Tuning a nanobody against an ArnR1-like winged helix domain

The surface covered by this binder is made of parts of helices, the loops beside them and a short piece of strand, with a mix of hydrophobic, polar and charged side chains. It belongs to an ArnR1-like winged helix-turn-helix domain-containing protein from Nitrososphaeraceae.

Target sequence: MGLFTKEELQRYGEKFLCGLYGQTGGSLDHSANSMEIFFKTISTGAYERPSYGYEATQAILRELESKGFVQTWNLDQEVRITSSGLDKCREICR

Starting nanobody: QVQLQESGGGLVQAGGSLRLSCAASGNISSNDPMGWYRQAPGKEREFVAAIYYRGSTVYADSVKGRFTISRDNAKNTVYLQMNSLKPEDTAVYYCASFRDNYWGQGTQVTVSS

Structure prediction before any mutation:
Amino acid sequence: MGLFTKEELQRYGEKFLCGLYGQTGGSLDHSANSMEIFFKTISTGAYERPSYGYEATQAILRELESKGFVQTWNLDQEVRITSSGLDKCREICR
Amino acid sequence: QVQLQESGGGLVQAGGSLRLSCAASGNISSNDPMGWYRQAPGKEREFVAAIYYRGSTVYADSVKGRFTISRDNAKNTVYLQMNSLKPEDTAVYYCASFRDNYWGQGTQVTVSS
């Protein structure tokens, strides 16, 4: 089992995707910084490990990529929403 | 094994500036990204800023536009320039090696009104 339970990955993935949508305005051509999205949308709380934000971002990106909602570049530093991700946002981001 | 040593903290008036430094030593092959967290008394540590080896940066919203992170890769040193300081910036600032999973010992920043 990875850093998150399946339920946590679902919830954090949705928060991340909505944050990405908000930051890029729904553009399919604009990238955002992945860790910036994580820290803005999910948590800045206590970290027992300095690597947590990096690891959490990686886990969330893998989940969203596996569902086809995002694409990543530059070793996961950059992320863009896909058309499928945008459709999902219309369903879940209010 | 990475060793991190912060410096540059201190007491400063609101509106003032400080520059923090973090020198990394030891096995540095996994020191990307590096950055800063902070912890105010009675609060949880929070992310401040990170910088990748190639220069890309990330900032918390609360410091964006006021703080600038930079690095000197030849010296394995990361800097945090803190401008327009506010009392709410008062905290112990910790340097972090994100992938190596190390904290520094922390340096105190106190911003008086």
């Amino acid at each position: 089992m990875g850093l998150f339970t399946k339920e946590e990955l679902q919830r954090y993935g949705e928060k991340f995707l909505c944050g990405l949508y908000g930051q890029t305005g729904g553009s399919l051509d604009h990238s955002a910084n992945s860790m910036e999205i994580f820290f803005k949308t999910i948590s800045t709380g206590a970290y027992e490990r300095p690597s947590y934000g990096y690891e959490a971002t990686q886990a969330i990106l893998r989940e969203l990529e596996s569902k086809g909602f995002v694409q990543t570049w530059n070793l996961d530093q950059e992320v863009r929403i896909t058309s499928s991700g945008l459709d999902k946002c219309r369903e879940i981001c209010r | 094994q990475v060793q991190l040593q912060e410096s540059g903290g201190g007491l400063v008036q609101a509106g003032g500036s400080l520059r923090l430094s973090c020198a990394a030593s030891g096995n540095i092959s996994s020191n990307d990204p590096m950055g800063w967290y902070r912890q105010a008394p009675g609060k949880e540590r929070e992310f401040v800023a990170a910088i990748y080896y190639r220069g890309s940066t990330v900032y918390a919203d609360s410091v964006k536009g006021r703080f600038t992170i930079s690095r000197d890769n030849a010296k394995n040193t990361v800097y945090l320039q803190m401008n327009s300081l506010k009392p709410e910036d008062t905290a112990v600032y910790y340097c972090a090696s994100f992938r190596d999973n190390y904290w520094g010992q922390g340096t105190q920043v106190t911003v008086s009104s």

Every structure and binding outcome here is a computer prediction, and none is measured. Residues are numbered sequentially along each chain, without an antibody numbering scheme. Each round makes one or more swaps in the reference, meaning the best design so far. At first that is the starting nanobody, which the model cannot place on the target with confidence.

Round 1 swaps F to N at position 98, in the binder's CDR3. Modelled with the target, the variant seems a weaker binder. A large aromatic ring gives way to a small polar amide, but neither design has a reliable pose, so contacts cannot explain the drop. The reference stays.

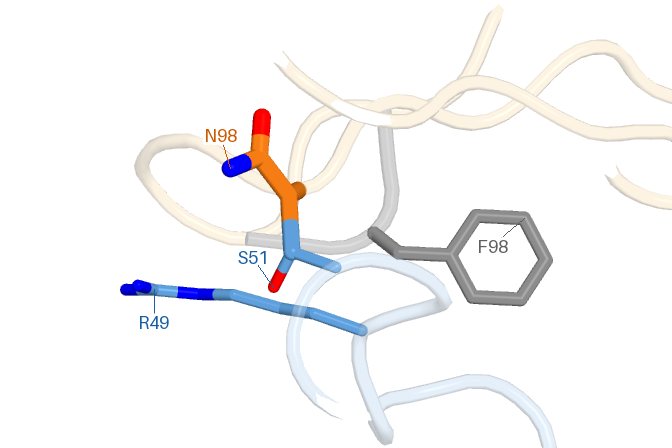
F to N at position 98 near target R49 and S51, with the old binder laid onto the new pose; in the close-ups the old side chain is gray, the new one orange and target residues blue. Here and below, any dashes link polar atoms that lie close in one sampled model; only those that persist from model to model count as bonds in the text.

Round 2 swaps R to L at position 99 and N to Y at position 101, both in CDR3. The pair is predicted to hurt binding. It removes a positive charge and adds a bulky ring, yet the placement remains uncertain and neither swap can be blamed alone. Both are dropped.

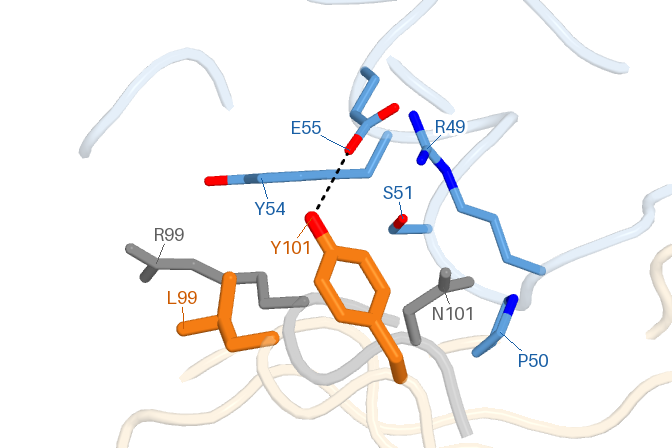
R to L at position 99 and N to Y at position 101, with target R49, P50, S51, Y54 and E55.

Round 3 swaps Y to D at position 52, in CDR2. Predicted binding is about unchanged. Trading a ring for a short acid is a big chemical step, but with no dependable pose on either side, the tie says little about what this position needs. Y52 is retained.

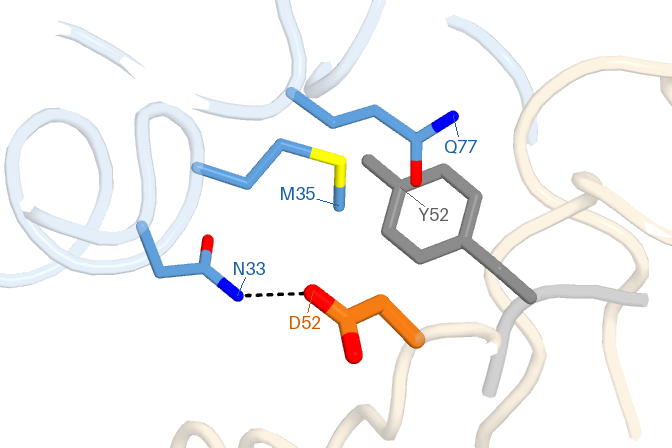
Y to D at position 52, beside target N33, M35 and Q77.

Round 4 swaps V to F at position 58, in CDR2, and F to L at position 98. Against the reference, the variant is predicted to be a far stronger binder. A definite pose now appears, with binder F58 lying against target N33, M35, E36 and F39, and binder L98 resting on target P50. Burying nonpolar surface against methionine, phenylalanine and proline plausibly anchors the two loops, though the credit belongs to the pair. This becomes the reference.

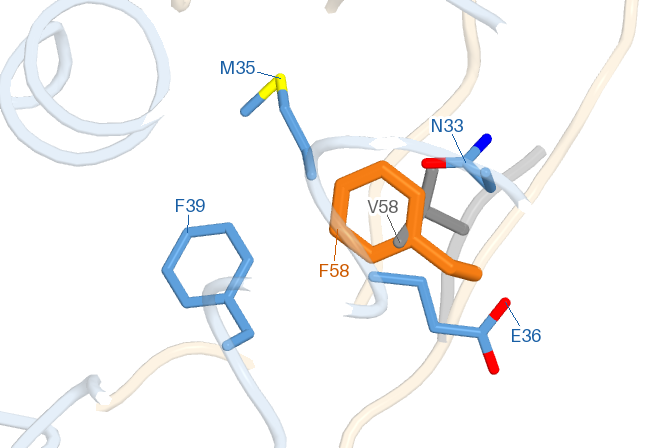
V to F at position 58, among target N33, M35, E36 and F39.

Round 5 swaps F back to V at position 58 and A to G at position 96, in CDR3. Together they weaken the predicted affinity. Of the target residues that F58 covers, valine reaches only M35, and glycine gives up the faint touch of A96 on target P50. Binder N101 also loses its contact with target P50 and its hydrogen bond to the backbone of target S51, although binder P33 and Y37 find new contacts. The smaller side chain at 58 is a likely cause, but the glycine may share the blame. Neither swap is kept.

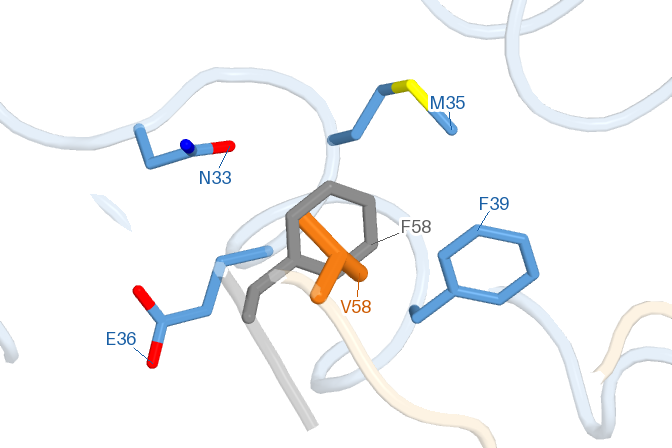
F to V at position 58, with target N33, M35, E36 and F39.

Round 6 swaps F to L at position 58. In the modelled complex, this looks like a weaker binder. Leucine still meets target E36 and F39 but misses N33 and M35. Elsewhere, binder A96 and W103 gain contacts while binder Y37 leaves target Y47. Being hydrophobic is apparently not enough here, and the broad, flat ring seems to cover the patch better. F58 stays.

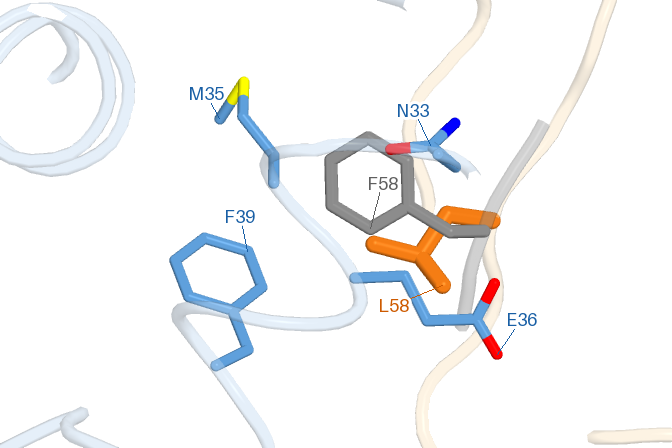
F to L at position 58, facing target N33, M35, E36 and F39.

Round 7 swaps N to L at position 101. The model suggests that this hurts binding badly. Binder N101 lies along target R49, P50 and S51, and hydrogen bonds to S51, including its backbone. With leucine, the complex no longer has a trustworthy pose. Leucine is close to asparagine in size but its side chain cannot hydrogen bond, which suggests that this polar link helps hold the binder in place. The swap is discarded.

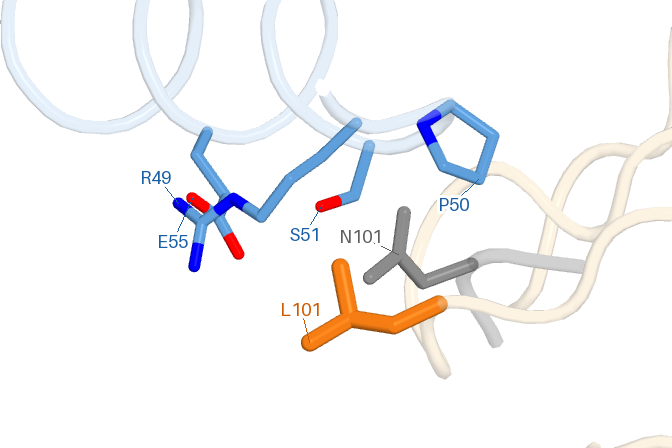
N to L at position 101, near target R49, P50, S51 and E55.

Round 8 swaps R to W at position 99. Computed binding is reduced. Arginine leans on target Y54, and tryptophan keeps that contact while also reaching target L75 and Q77. The contacts do not account for the loss, a reminder that touching more of the target need not mean fitting it better. R99 remains.

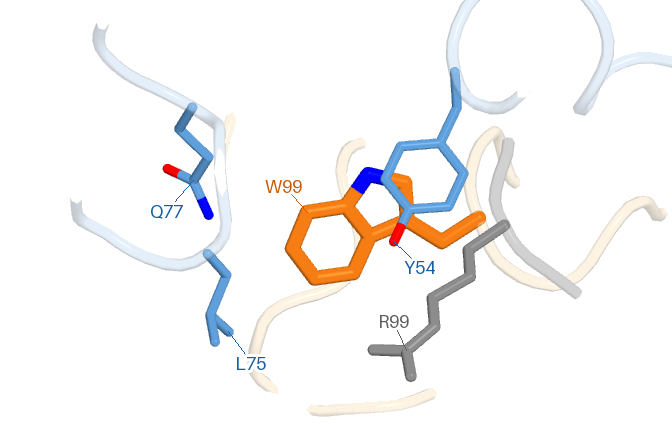
R to W at position 99, with target Y54, L75 and Q77.

Round 9 swaps N to S at position 101. Compared with the reference, the variant is probably the stronger binder by the model's estimate. Serine preserves the hydrogen bonding to target S51 and its backbone, and still sits against target P50. It gives up target R49, and binder L98 slips off target P50. A compact hydroxyl may make the same polar link with less crowding than the amide. The variant takes over as the reference.

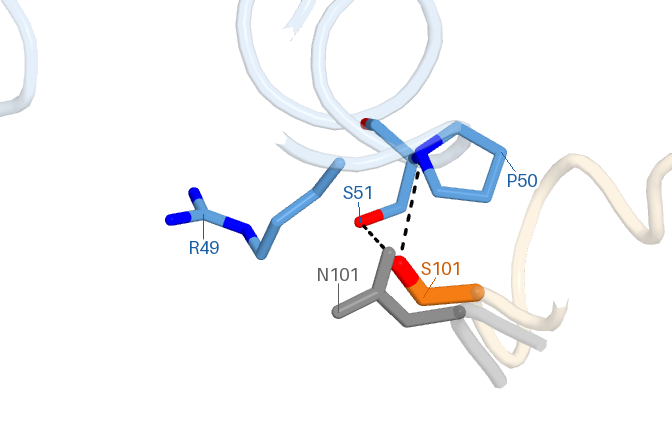
N to S at position 101, next to target R49, P50 and S51.

Round 10 swaps Y to F at position 52. This improves the predicted affinity. Tyrosine hydrogen bonds to target N33 and touches N33 and Q77. Without the hydroxyl the pose shifts, and binder F52 settles against target N33, M35, E36 and F39, while binder F58 leaves N33, M35 and E36. Binder P33, in CDR1, now meets target M35, and the framework residue Y37 hydrogen bonds to the backbone of target T44 and contacts target A46. Losing the hydroxyl seems to free the ring for a less polar site, bringing the framework into a better fit. The swap is carried forward.

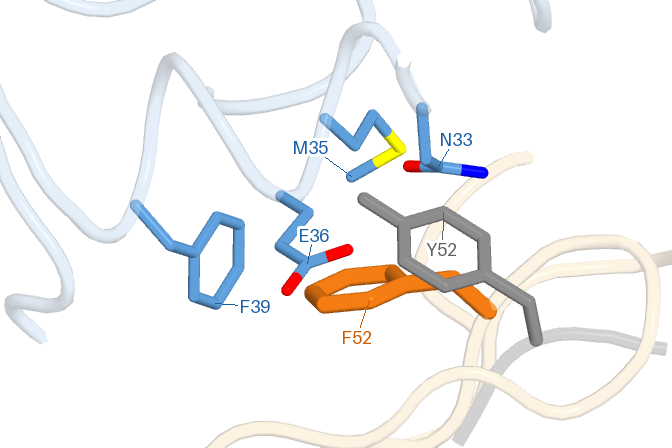
Y to F at position 52, with target N33, M35, E36 and F39 and the old binder laid onto the new pose.

Round 11 swaps F to Q at position 52 and S to L at position 101. In the model, the variant appears a far weaker binder. The ring on the patch around target M35 and the hydroxyl that bonds to target S51 are both gone, and no convincing pose remains. Leucine at 101 was damaging alone in round 7, so the glutamine's share cannot be judged. The reference is unchanged.

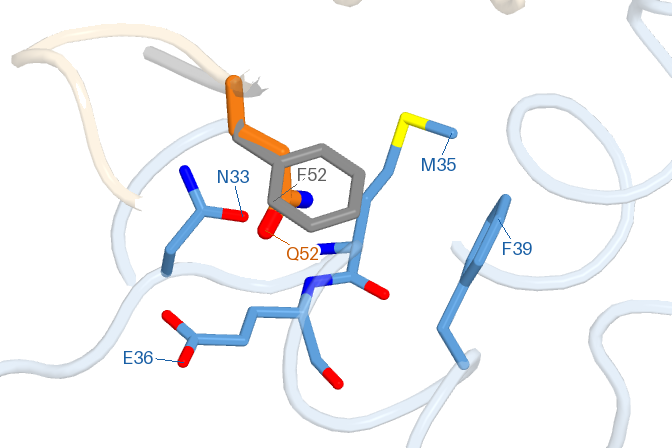
F to Q at position 52, with the variant laid onto the earlier design's pose beside target N33, M35, E36 and F39.

Round 12 swaps S to V at position 56, in CDR2, and S to E at position 97, in CDR3. The combination is predicted to help binding. Binder S56 hydrogen bonds to target E36, whereas valine nestles against both N33 and E36. Position 97 only grazes target P50 before and after, and binder L98 loses contact with target F39. Closer packing at 56 is the more visible explanation, but the swaps are not tested apart. Both enter the reference.

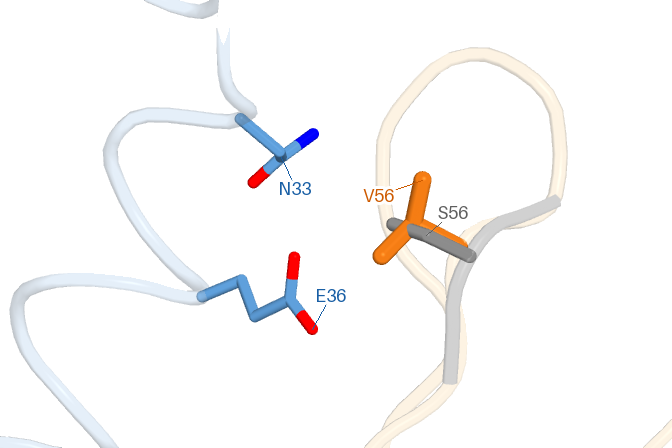
S to V at position 56, against target N33 and E36.

Round 13 swaps F to W at position 52. Binding, as modelled, is sharply reduced. Tryptophan keeps target M35 but leaves N33, E36 and F39 for Y54 and Q77. Binder Y37 loses its hydrogen bond to target T44, binder V56 comes off target E36, and binder L98 comes off target M35. The double ring seems too large for the site phenylalanine fills, and its neighbours are unsettled too. F52 stays.

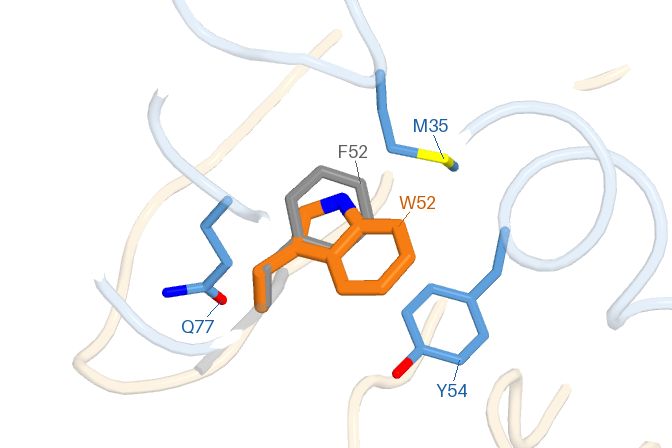
F to W at position 52, with target M35, Y54 and Q77 and the old binder laid onto the new pose.

Round 14 swaps S to Q at position 101. Next to the reference, the variant is expected to be much the weaker binder. Serine tucks against target P50 and hydrogen bonds to S51, while glutamine leaves the model unsure where the binder sits. Glutamine can hydrogen bond too, so polarity alone does not suffice. Since asparagine and serine both make the link, the site probably needs a short side chain. S101 is retained.

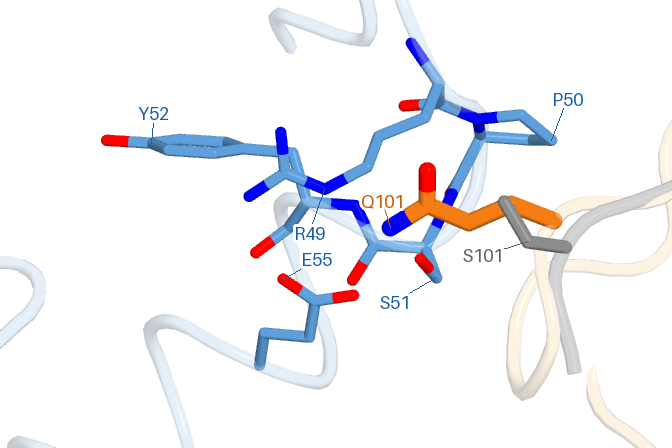
S to Q at position 101, with the variant laid onto the earlier design's pose near target R49, P50, S51, Y52 and E55.

Round 15 swaps F to R at position 58. This greatly weakens the computed affinity. In the present pose, binder F58 lies on target F39 and K40, and arginine keeps only F39. The framework loosens as binder Y37 loses target T44 and A46 and binder F47 loses target F39, while binder E44 comes close to the like charge of target E48. New contacts from binder Y53 and R99 do not compensate. A flexible, positive side chain is probably a poor substitute for a ring beside a phenylalanine and a lysine. The swap is dropped.

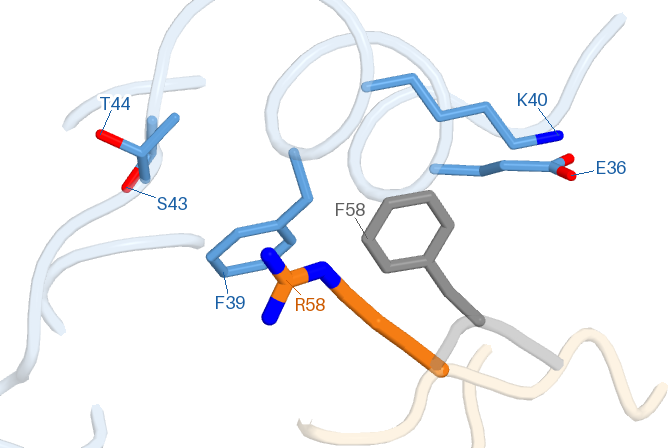
F to R at position 58, with target E36, F39, K40, S43 and T44.

Round 16 swaps F to W at position 58. Modelled on the target, the variant seems to bind more weakly. Tryptophan holds target F39 and K40 and adds E36, and binder Y53 and R99 again gain contacts. However, binder Y37 loses target T44 and A46, and binder L98 loses target M35. The larger ring may keep its local contacts by nudging the rest of the binder out of place. F58 remains.

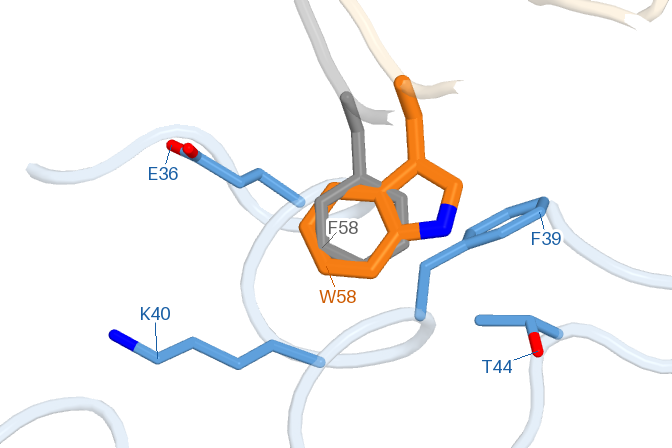
F to W at position 58, beside target E36, F39, K40 and T44.

Round 17 swaps L to S at position 98. The change is predicted to hurt binding severely. Leucine bridges target M35 and P50, whereas serine offers only a hydrogen bond to the P50 backbone. Binder Y37 loses its bond to target T44 and binder W103 leaves target A46, despite gains at binder Y53 and R99. A small polar group apparently cannot replace the nonpolar bulk between methionine and proline. L98 is kept.

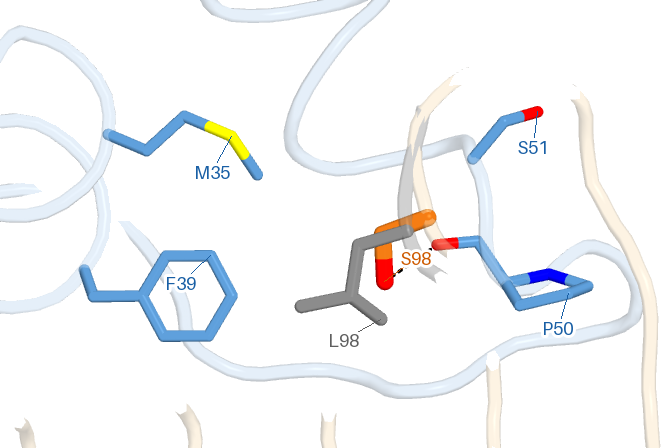
L to S at position 98, with target M35, F39, P50 and S51.

The best design overall is the reference from round 12. It differs from the start by Y to F at position 52, S to V at 56, V to F at 58, S to E at 97, F to L at 98 and N to S at 101. It has a confidently modelled interface and is predicted to bind far better than the starting nanobody.

Final sequence: QVQLQESGGGLVQAGGSLRLSCAASGNISSNDPMGWYRQAPGKEREFVAAIFYRGVTFYADSVKGRFTISRDNAKNTVYLQMNSLKPEDTAVYYCAELRDSYWGQGTQVTVSS

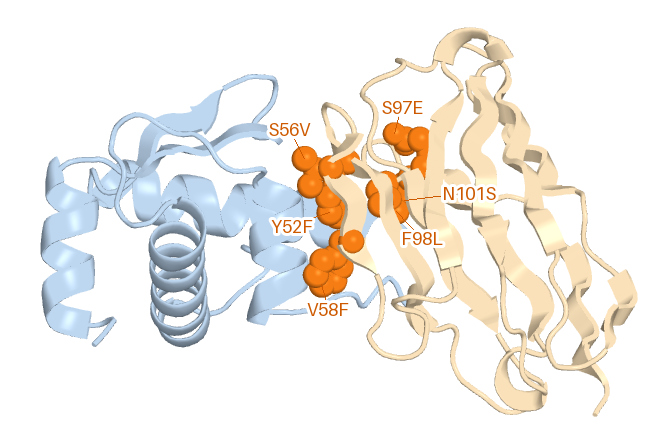
The whole final complex, with the target pale blue, the binder pale orange and the side chains that differ from the start as orange spheres.

For this target, the predictions favor nonpolar side chains of well-matched size, paired with a short polar anchor. On the binder, that means phenylalanine at 52 over target N33, M35, E36 and F39, phenylalanine at 58 on target F39 and K40, and leucine at 98 between target M35 and P50. Position 101 does best with a small hydrogen-bonding partner for target S51, serine ahead of asparagine. V56 and E97 are supported only as a pair. Around this core, binder R99 rests on target Y54, binder Y53 meets target N74, Q77 and E78, and framework residues Y37, F47 and W103 cover target F39, T44, A46 and P50.

The predictions argue against tryptophan at 52, 58 or 99, leucine or arginine at 58, serine at 98, and leucine or glutamine at 101. They also favor preserving the hydrogen bond from binder Y37 to the backbone of target T44, which several of the weaker variants lose even as they gain contacts elsewhere.